# Side-chain changes in a minibinder against a YggT family protein

Target, a YggT family protein from Bacillales (possibly a single domain): MGSTILQFGQYIFDVYYWLILIAIFGSWFPQFQSSKVGVWVYKLVEPYLNLFRRFIPPLGAIDFSPIIALFAFRFLRGFALEGLRQSLNMIGA

Starting binder, a 67-residue minibinder: QPDDFSPEEGAETFKRLMKRFKKIAKRAGKKNAPVAQMYMVLVVVNALEGNEEAVEAYLEKLLEVVQ

The site was largely hydrophobic. On the target, it comprised helical residues around Leu21, Ile24, Phe25 and Trp28, a loop carrying Leu59, Ala61, Ile62 and Asp63, and a helical stretch from Phe64 to Phe79 that included Arg74. The binder met this surface with two helices and adjoining loops. All structures and binding effects described here are model predictions, and experiments might show otherwise.

Each trial was compared with the parent sequence, meaning the best design up to that point.

## 1. Met40→Arg

Met40, in the binder's second helix, packed against target Ile62, Phe64 and Ile67. The predicted effect of Met40→Arg on binding was a large reduction, and the change was discarded.

Arginine still reached Ile62 and Ile67 but lost Phe64. The binder shifted, separating its Phe5 from target Gly78 and Phe79 and its Lys22 from target Leu59. Placing a charge among these nonpolar side chains was probably costly.

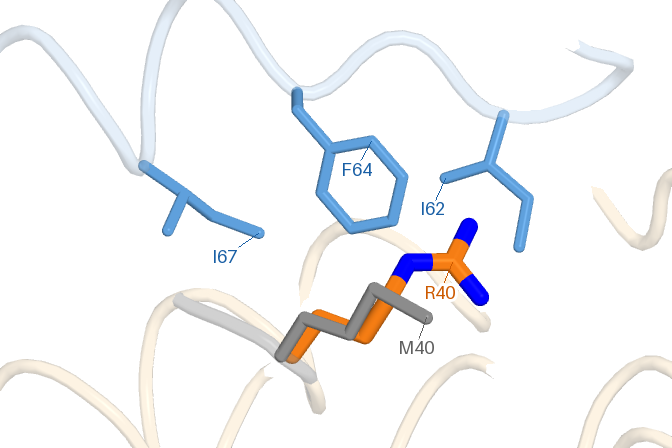
Met40→Arg beside target Ile62, Phe64 and Ile67, with the old side chain in gray, the new one in orange and target residues in blue. Each close-up shows one of several predicted models, with close polar atoms joined by dashes; some don't hold up in repeat predictions, and the text doesn't count them.

## 2. Phe5→Ala/Gly29→Phe/Ala33→Leu/Val35→Ile

Phe5, in the binder's N-terminal loop, lay against target Arg74, Phe75, Gly78 and Phe79. Gly29, between the helices, grazed target Ala61, while in the second helix Ala33 packed on Ala61 and Val35 brushed Trp28. The model suggested that these changes greatly hindered recognition of the target, and they were dropped.

No reliable bound arrangement emerged. Removing an aromatic ring or crowding Ala61 with larger residues could have been responsible, but the effects could not be separated.

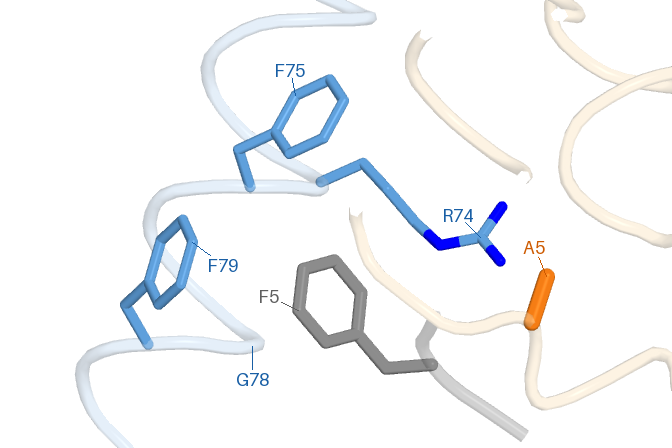
Phe5→Ala near target Arg74, Phe75, Gly78 and Phe79, with the variant overlaid on the parent's pose.

## 3. Val44→Ile

Val44, in the binder's second helix, contacted target Leu70 and Phe71. Val44→Ile was predicted to disfavor binding, so valine stayed.

Isoleucine kept both partners and added Ile67. Elsewhere, binder Pro34 settled against target Trp28, while binder Phe5 lost Gly78 and Phe79. The extra methyl group may have altered how the binder sat in an already snug spot.

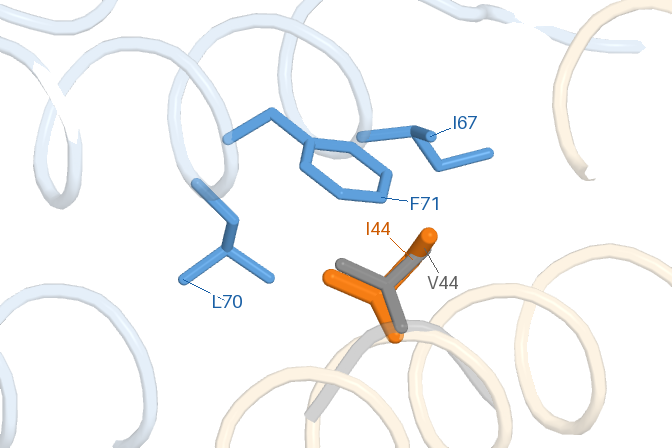
Val44→Ile beside target Ile67, Leu70 and Phe71.

## 4. Phe21→Ser/Ala28→Glu/Gln37→Ser/Leu48→Tyr

Phe21, in the binder's first helix, packed on target Phe64 and Ile67, and Ala28, in the connecting loop, on Ile62. In the second helix, Gln37 lay against target Asp63 and hydrogen-bonded to its backbone. Leu48 touched target Phe71 and Arg74, with its own backbone hydrogen-bonded to the arginine. The computed effect on binding was a large reduction, and the parent sequence was retained.

The model could not place this variant with confidence. Plausible costs included polar groups facing hydrophobic surface and a serine too short to reach Asp63, though none was tested alone.

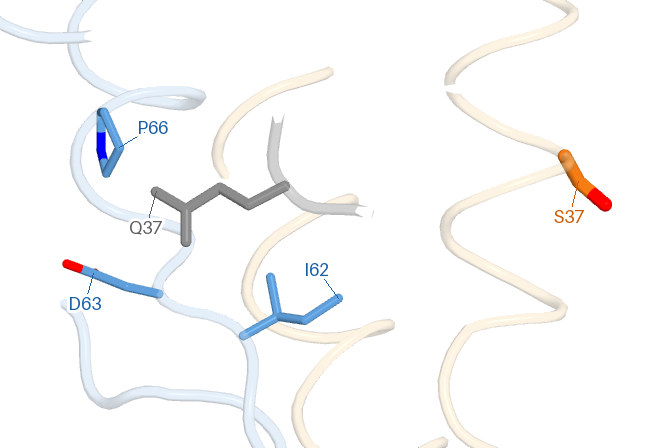
Gln37→Ser near target Ile62, Asp63 and Pro66, with the variant overlaid on the parent's pose.

## 5. Pro7→Trp

Pro7, at the start of the binder's first helix, rested on target Phe79. Modelling suggested that Pro7→Trp had little effect on recognition, and it was not adopted.

Tryptophan packed on Phe75 instead, and binder Phe5 also lost touch with Phe79. The larger ring apparently traded one aromatic partner for another without net benefit.

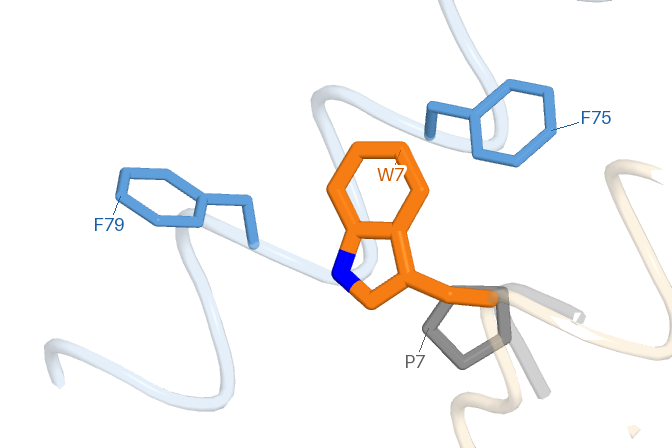
Pro7→Trp beside target Phe75 and Phe79.

## 6. Phe5→Ile/Ala11→Lys/Pro34→Val/Val41→Phe

Binder Phe5 covered the target patch from Arg74 to Phe79, and Ala11, in the first helix, grazed Phe75. In the second helix, Pro34 brushed target Trp28 and Val41 packed on Ile24 and Phe25. Together, the changes were predicted to disfavor binding strongly and were rejected.

Phe41 spread across target Leu21, Ile24, Phe25, Trp28 and Leu70, but binder Val45 lost Leu21 and Pro7 lost Phe79. Ile5 only skimmed Arg74, and Lys11 and Val34 remained marginal. The bulky ring at position 41 may have displaced neighboring packing, although losing the ring at position 5 could also have contributed.

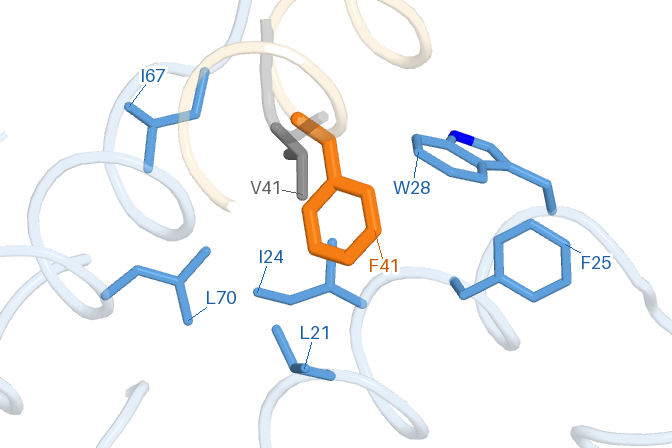
Val41→Phe among target Leu21, Ile24, Phe25, Trp28, Ile67 and Leu70.

## 7. Phe14→Trp

Phe14, in the binder's first helix, packed against target Ile68 and Phe71. The predicted effect of Phe14→Trp on binding was a reduction, so phenylalanine was kept.

Tryptophan touched the same residues, leaving the decline unexplained by contacts. Its larger indole ring may simply have fitted less well.

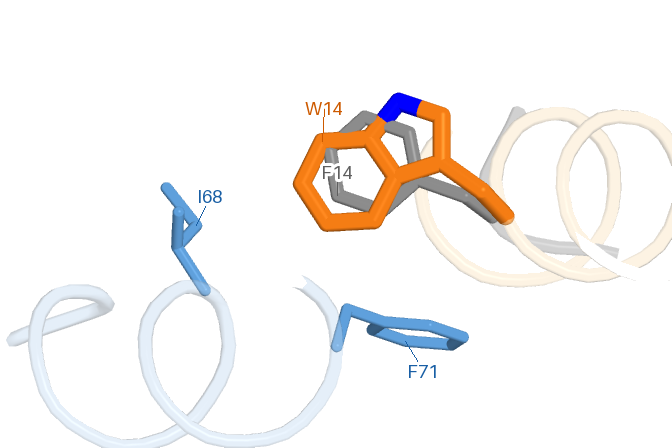
Phe14→Trp beside target Ile68 and Phe71.

## 8. Gln1→Ser

Gln1, at the binder's N-terminus, had no persistent contact with the target. The model suggested that Gln1→Ser enhanced recognition, and this variant became the parent sequence.

Serine also stayed clear of the target, and binder Met40 lost its contact with target Ile62. Nothing at the interface accounted for the gain.

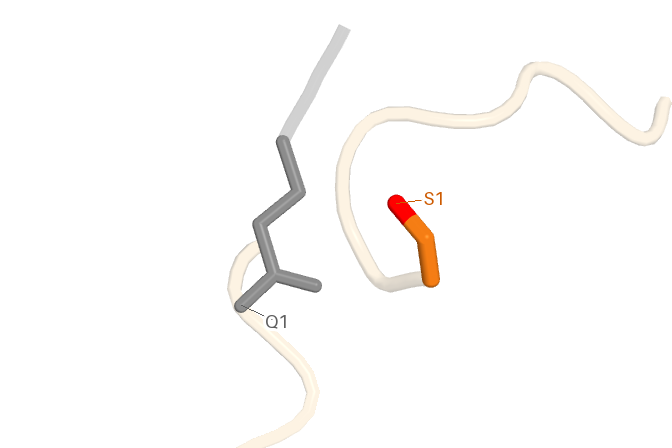
Gln1→Ser, with the old binder overlaid on the new pose and no target residue near enough to be drawn.

## 9. Gly10→Glu

Gly10, in the binder's first helix, lay just within reach of target Phe71 and Phe75. Gly10→Glu had an essentially neutral influence on predicted binding and was not carried forward.

Glutamate packed on Arg74 and Phe75 and formed a salt bridge with Arg74, while binder Met40 regained target Ile62. The cost of stripping water from the charged groups may have offset their attraction.

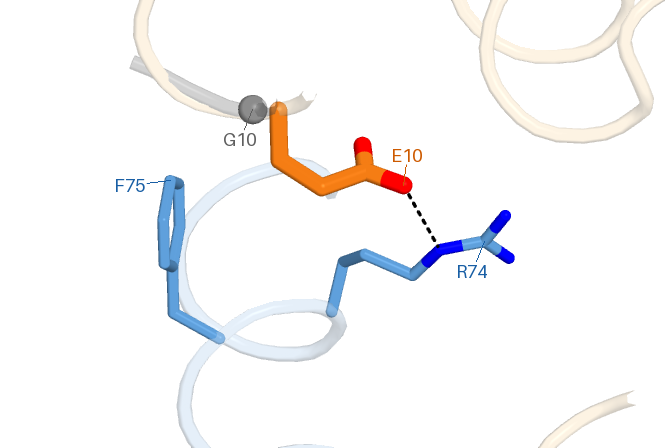
Gly10→Glu beside target Arg74 and Phe75.

## 10. Lys30→Gln

Lys30, at the start of the binder's second helix, made glancing contact with target Ala61. The computed effect of Lys30→Gln on binding was about neutral, and lysine remained.

Glutamine touched Ala61 just as lightly, suggesting that the charge at this peripheral position mattered little.

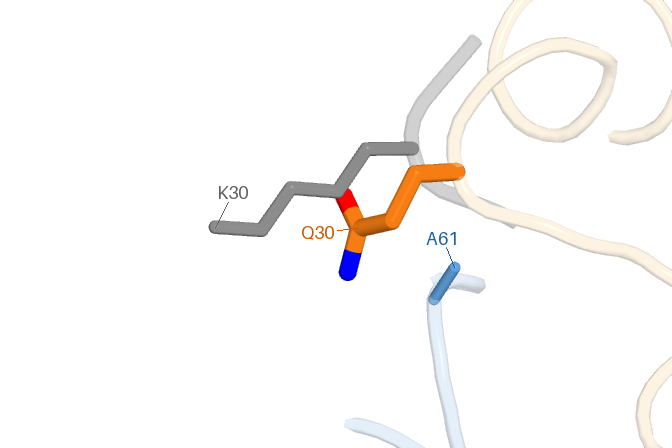
Lys30→Gln near target Ala61.

## 11. Phe5→Val/Pro7→Tyr/Pro34→Ile/Met40→Leu

In the parent sequence, Phe5 now packed only on target Phe75, and Pro7 on Phe79. Binder Pro34 skimmed target Trp28, and Met40 contacted Phe64 and Ile67. The model suggested that these changes severely hindered recognition, and none was kept.

The complex had no dependable predicted structure. All the new side chains were largely hydrophobic, so shape may have been the problem. Branched leucine, for example, cannot adapt to a cleft as flexible methionine can, but no single change could be blamed.

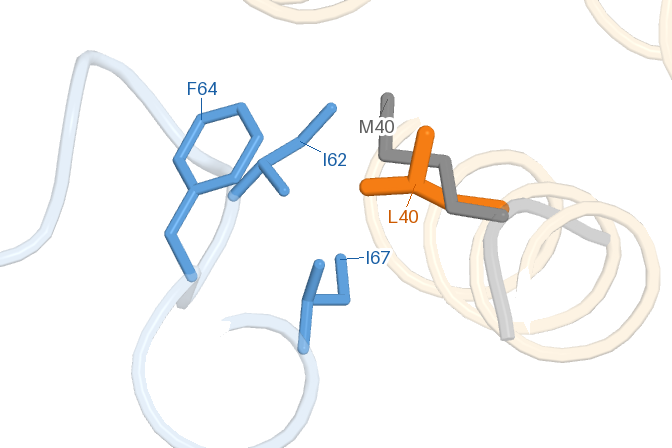
Met40→Leu near target Ile62, Phe64 and Ile67.

## 12. Ala28→Met

Ala28, in the loop between the binder's helices, packed on target Ile62. Ala28→Met was predicted to have little influence on binding, and the parent sequence stood.

Methionine kept the same partner. New contacts appeared between binder Lys30 and target Ala61, Met40 and Ile62, and Leu48 and Leu70, without evident benefit. The loop seemed to have room for a longer side chain but no need for one.

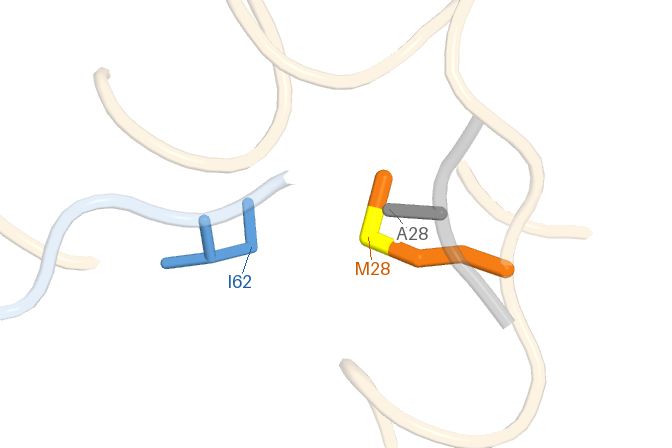
Ala28→Met beside target Ile62.

## 13. Gly10→His/Lys22→Arg/Gly29→Ala/Pro34→Ala

Lys22, in the binder's first helix, packed on target Leu59. The other binder residues made only light contact: Gly10 with target Phe71 and Phe75, Gly29 with Ala61, and Pro34 with Trp28. The predicted effect on binding was a reduction, and the set was discarded.

His10 packed on Arg74 and Phe75 and hydrogen-bonded to Arg74. The other changed positions kept their contacts, and binder Met40 regained target Ile62. Since this did not explain the decline, one possibility was that replacing Gly29 or Pro34 disturbed the backbone around the turn between the helices.

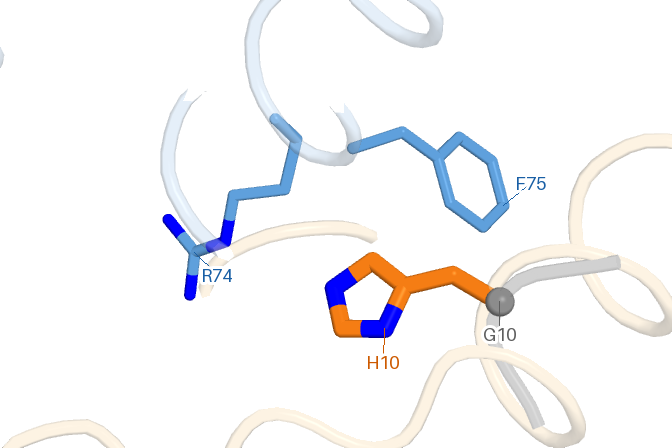
Gly10→His beside target Arg74 and Phe75.

## 14. Pro7→Glu/Phe21→Leu/Gly29→Gln/Met38→Leu

Binder Pro7 rested on target Phe79, Phe21 packed on Phe64 and Ile67, and Gly29 grazed Ala61. Met38, in the second helix, lay against target Phe25 and Trp28. Modelling suggested that the combination greatly hindered recognition, and it was rejected.

No trustworthy binding mode was found, and the cause remained unresolved. Like the sets in trials 2 and 13, this one replaced Gly29, whose backbone freedom may help the loop turn. It also removed a flexible methionine from an aromatic patch.

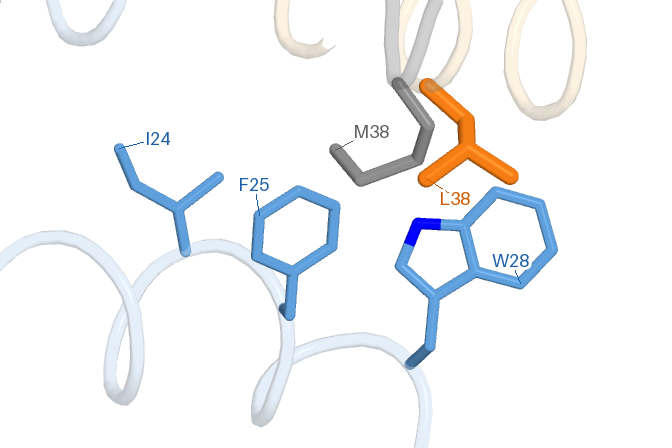
Met38→Leu near target Ile24, Phe25 and Trp28.

## 15. Lys22→Arg

Binder Lys22 packed against target Leu59 in the loop. On its own, Lys22→Arg had a roughly neutral influence on predicted binding and was not adopted.

Arginine kept the Leu59 contact, and binder Met40 again reached target Ile62. Both side chains have a nonpolar stem that could serve here, so this change was unlikely to have been the main cause of the decline in trial 13.

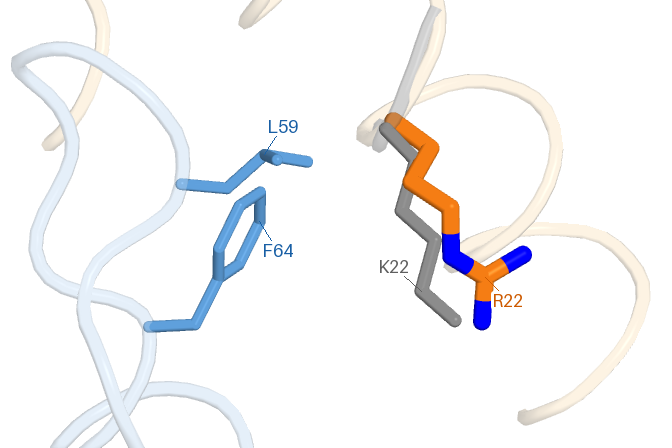
Lys22→Arg beside target Leu59 and Phe64.

## 16. Gly10→Leu/Phe21→Leu/Val35→Glu/Val41→Ile

In the binder's first helix, Gly10 grazed target Phe71 and Phe75, and Phe21 packed on Phe64 and Ile67. In the second, Val35 brushed target Trp28, and Val41 packed on Ile24 and Phe25. The predicted effect on binding was an improvement, and all four changes entered the parent sequence.

Leu10 packed on Phe71, Arg74 and Phe75, while Ile41 extended valine's contacts to Pro66 and Ile67. Leu21 retained only Phe64, and Glu35 had no lasting target contact. Elsewhere, binder Lys22 gained target Phe64, Gln37 gained Trp28, Met40 exchanged Phe64 for Ile62, and Phe5 left Phe75.

Moderately larger nonpolar residues at positions 10 and 41 may have filled spare space, although no change could be credited individually. Phe21→Leu had also appeared in trial 14, so it was evidently tolerable in at least one combination.

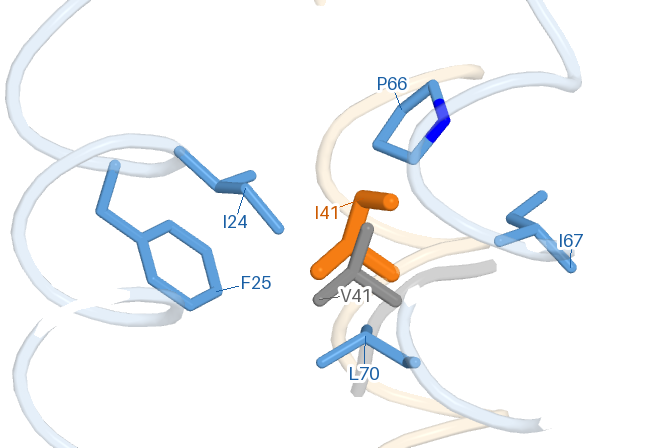
Val41→Ile among target Ile24, Phe25, Pro66, Ile67 and Leu70.

## Final design

The best design overall came from trial 16 and carried Gln1→Ser/Gly10→Leu/Phe21→Leu/Val35→Glu/Val41→Ile. It was predicted to bind better than the starting binder, with a confidently modelled interface.

Final sequence: SPDDFSPEELAETFKRLMKRLKKIAKRAGKKNAPEAQMYMILVVVNALEGNEEAVEAYLEKLLEVVQ

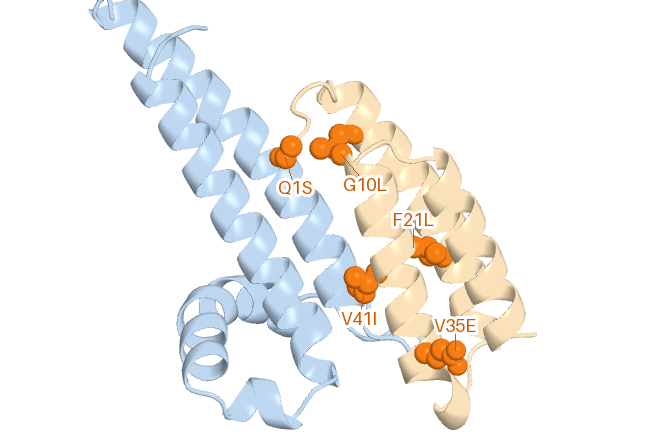
The final complex, with the target in pale blue, the binder in pale orange and side chains that differ from the start as orange spheres.

## What the target favors

The predictions favored closely fitted nonpolar side chains on both binder helices. In the first, Leu10, Thr13 and Phe14 gathered around target Phe71, and Met18, Leu21, Ala25 and the stem of Lys22 around Phe64. In the second, Met38, Ile41, Leu42 and Val45 covered the target patch of Leu21, Ile24, Phe25 and Trp28. Met40 lay against target Ile62 and Ile67, and Val44 and Leu48 against Leu70 and Phe71. Hydrogen bonds joined binder Gln37 to the target's Asp63 backbone, and the binder's Leu48 backbone to target Arg74.

Single changes argued against arginine at position 40 and against enlarging Phe14 or Val44. Grouped changes gave weaker support for an aliphatic residue of moderate size at positions 10 and 41, and for leaving Gly29 and Pro34 intact. Binder positions 7, 22, 28 and 30 each tolerated a substitution, and a salt bridge to target Arg74 brought no predicted gain. Overall, the predictions favored hydrophobic residues sized to the available space, since added bulk or added contacts alone were often not enough.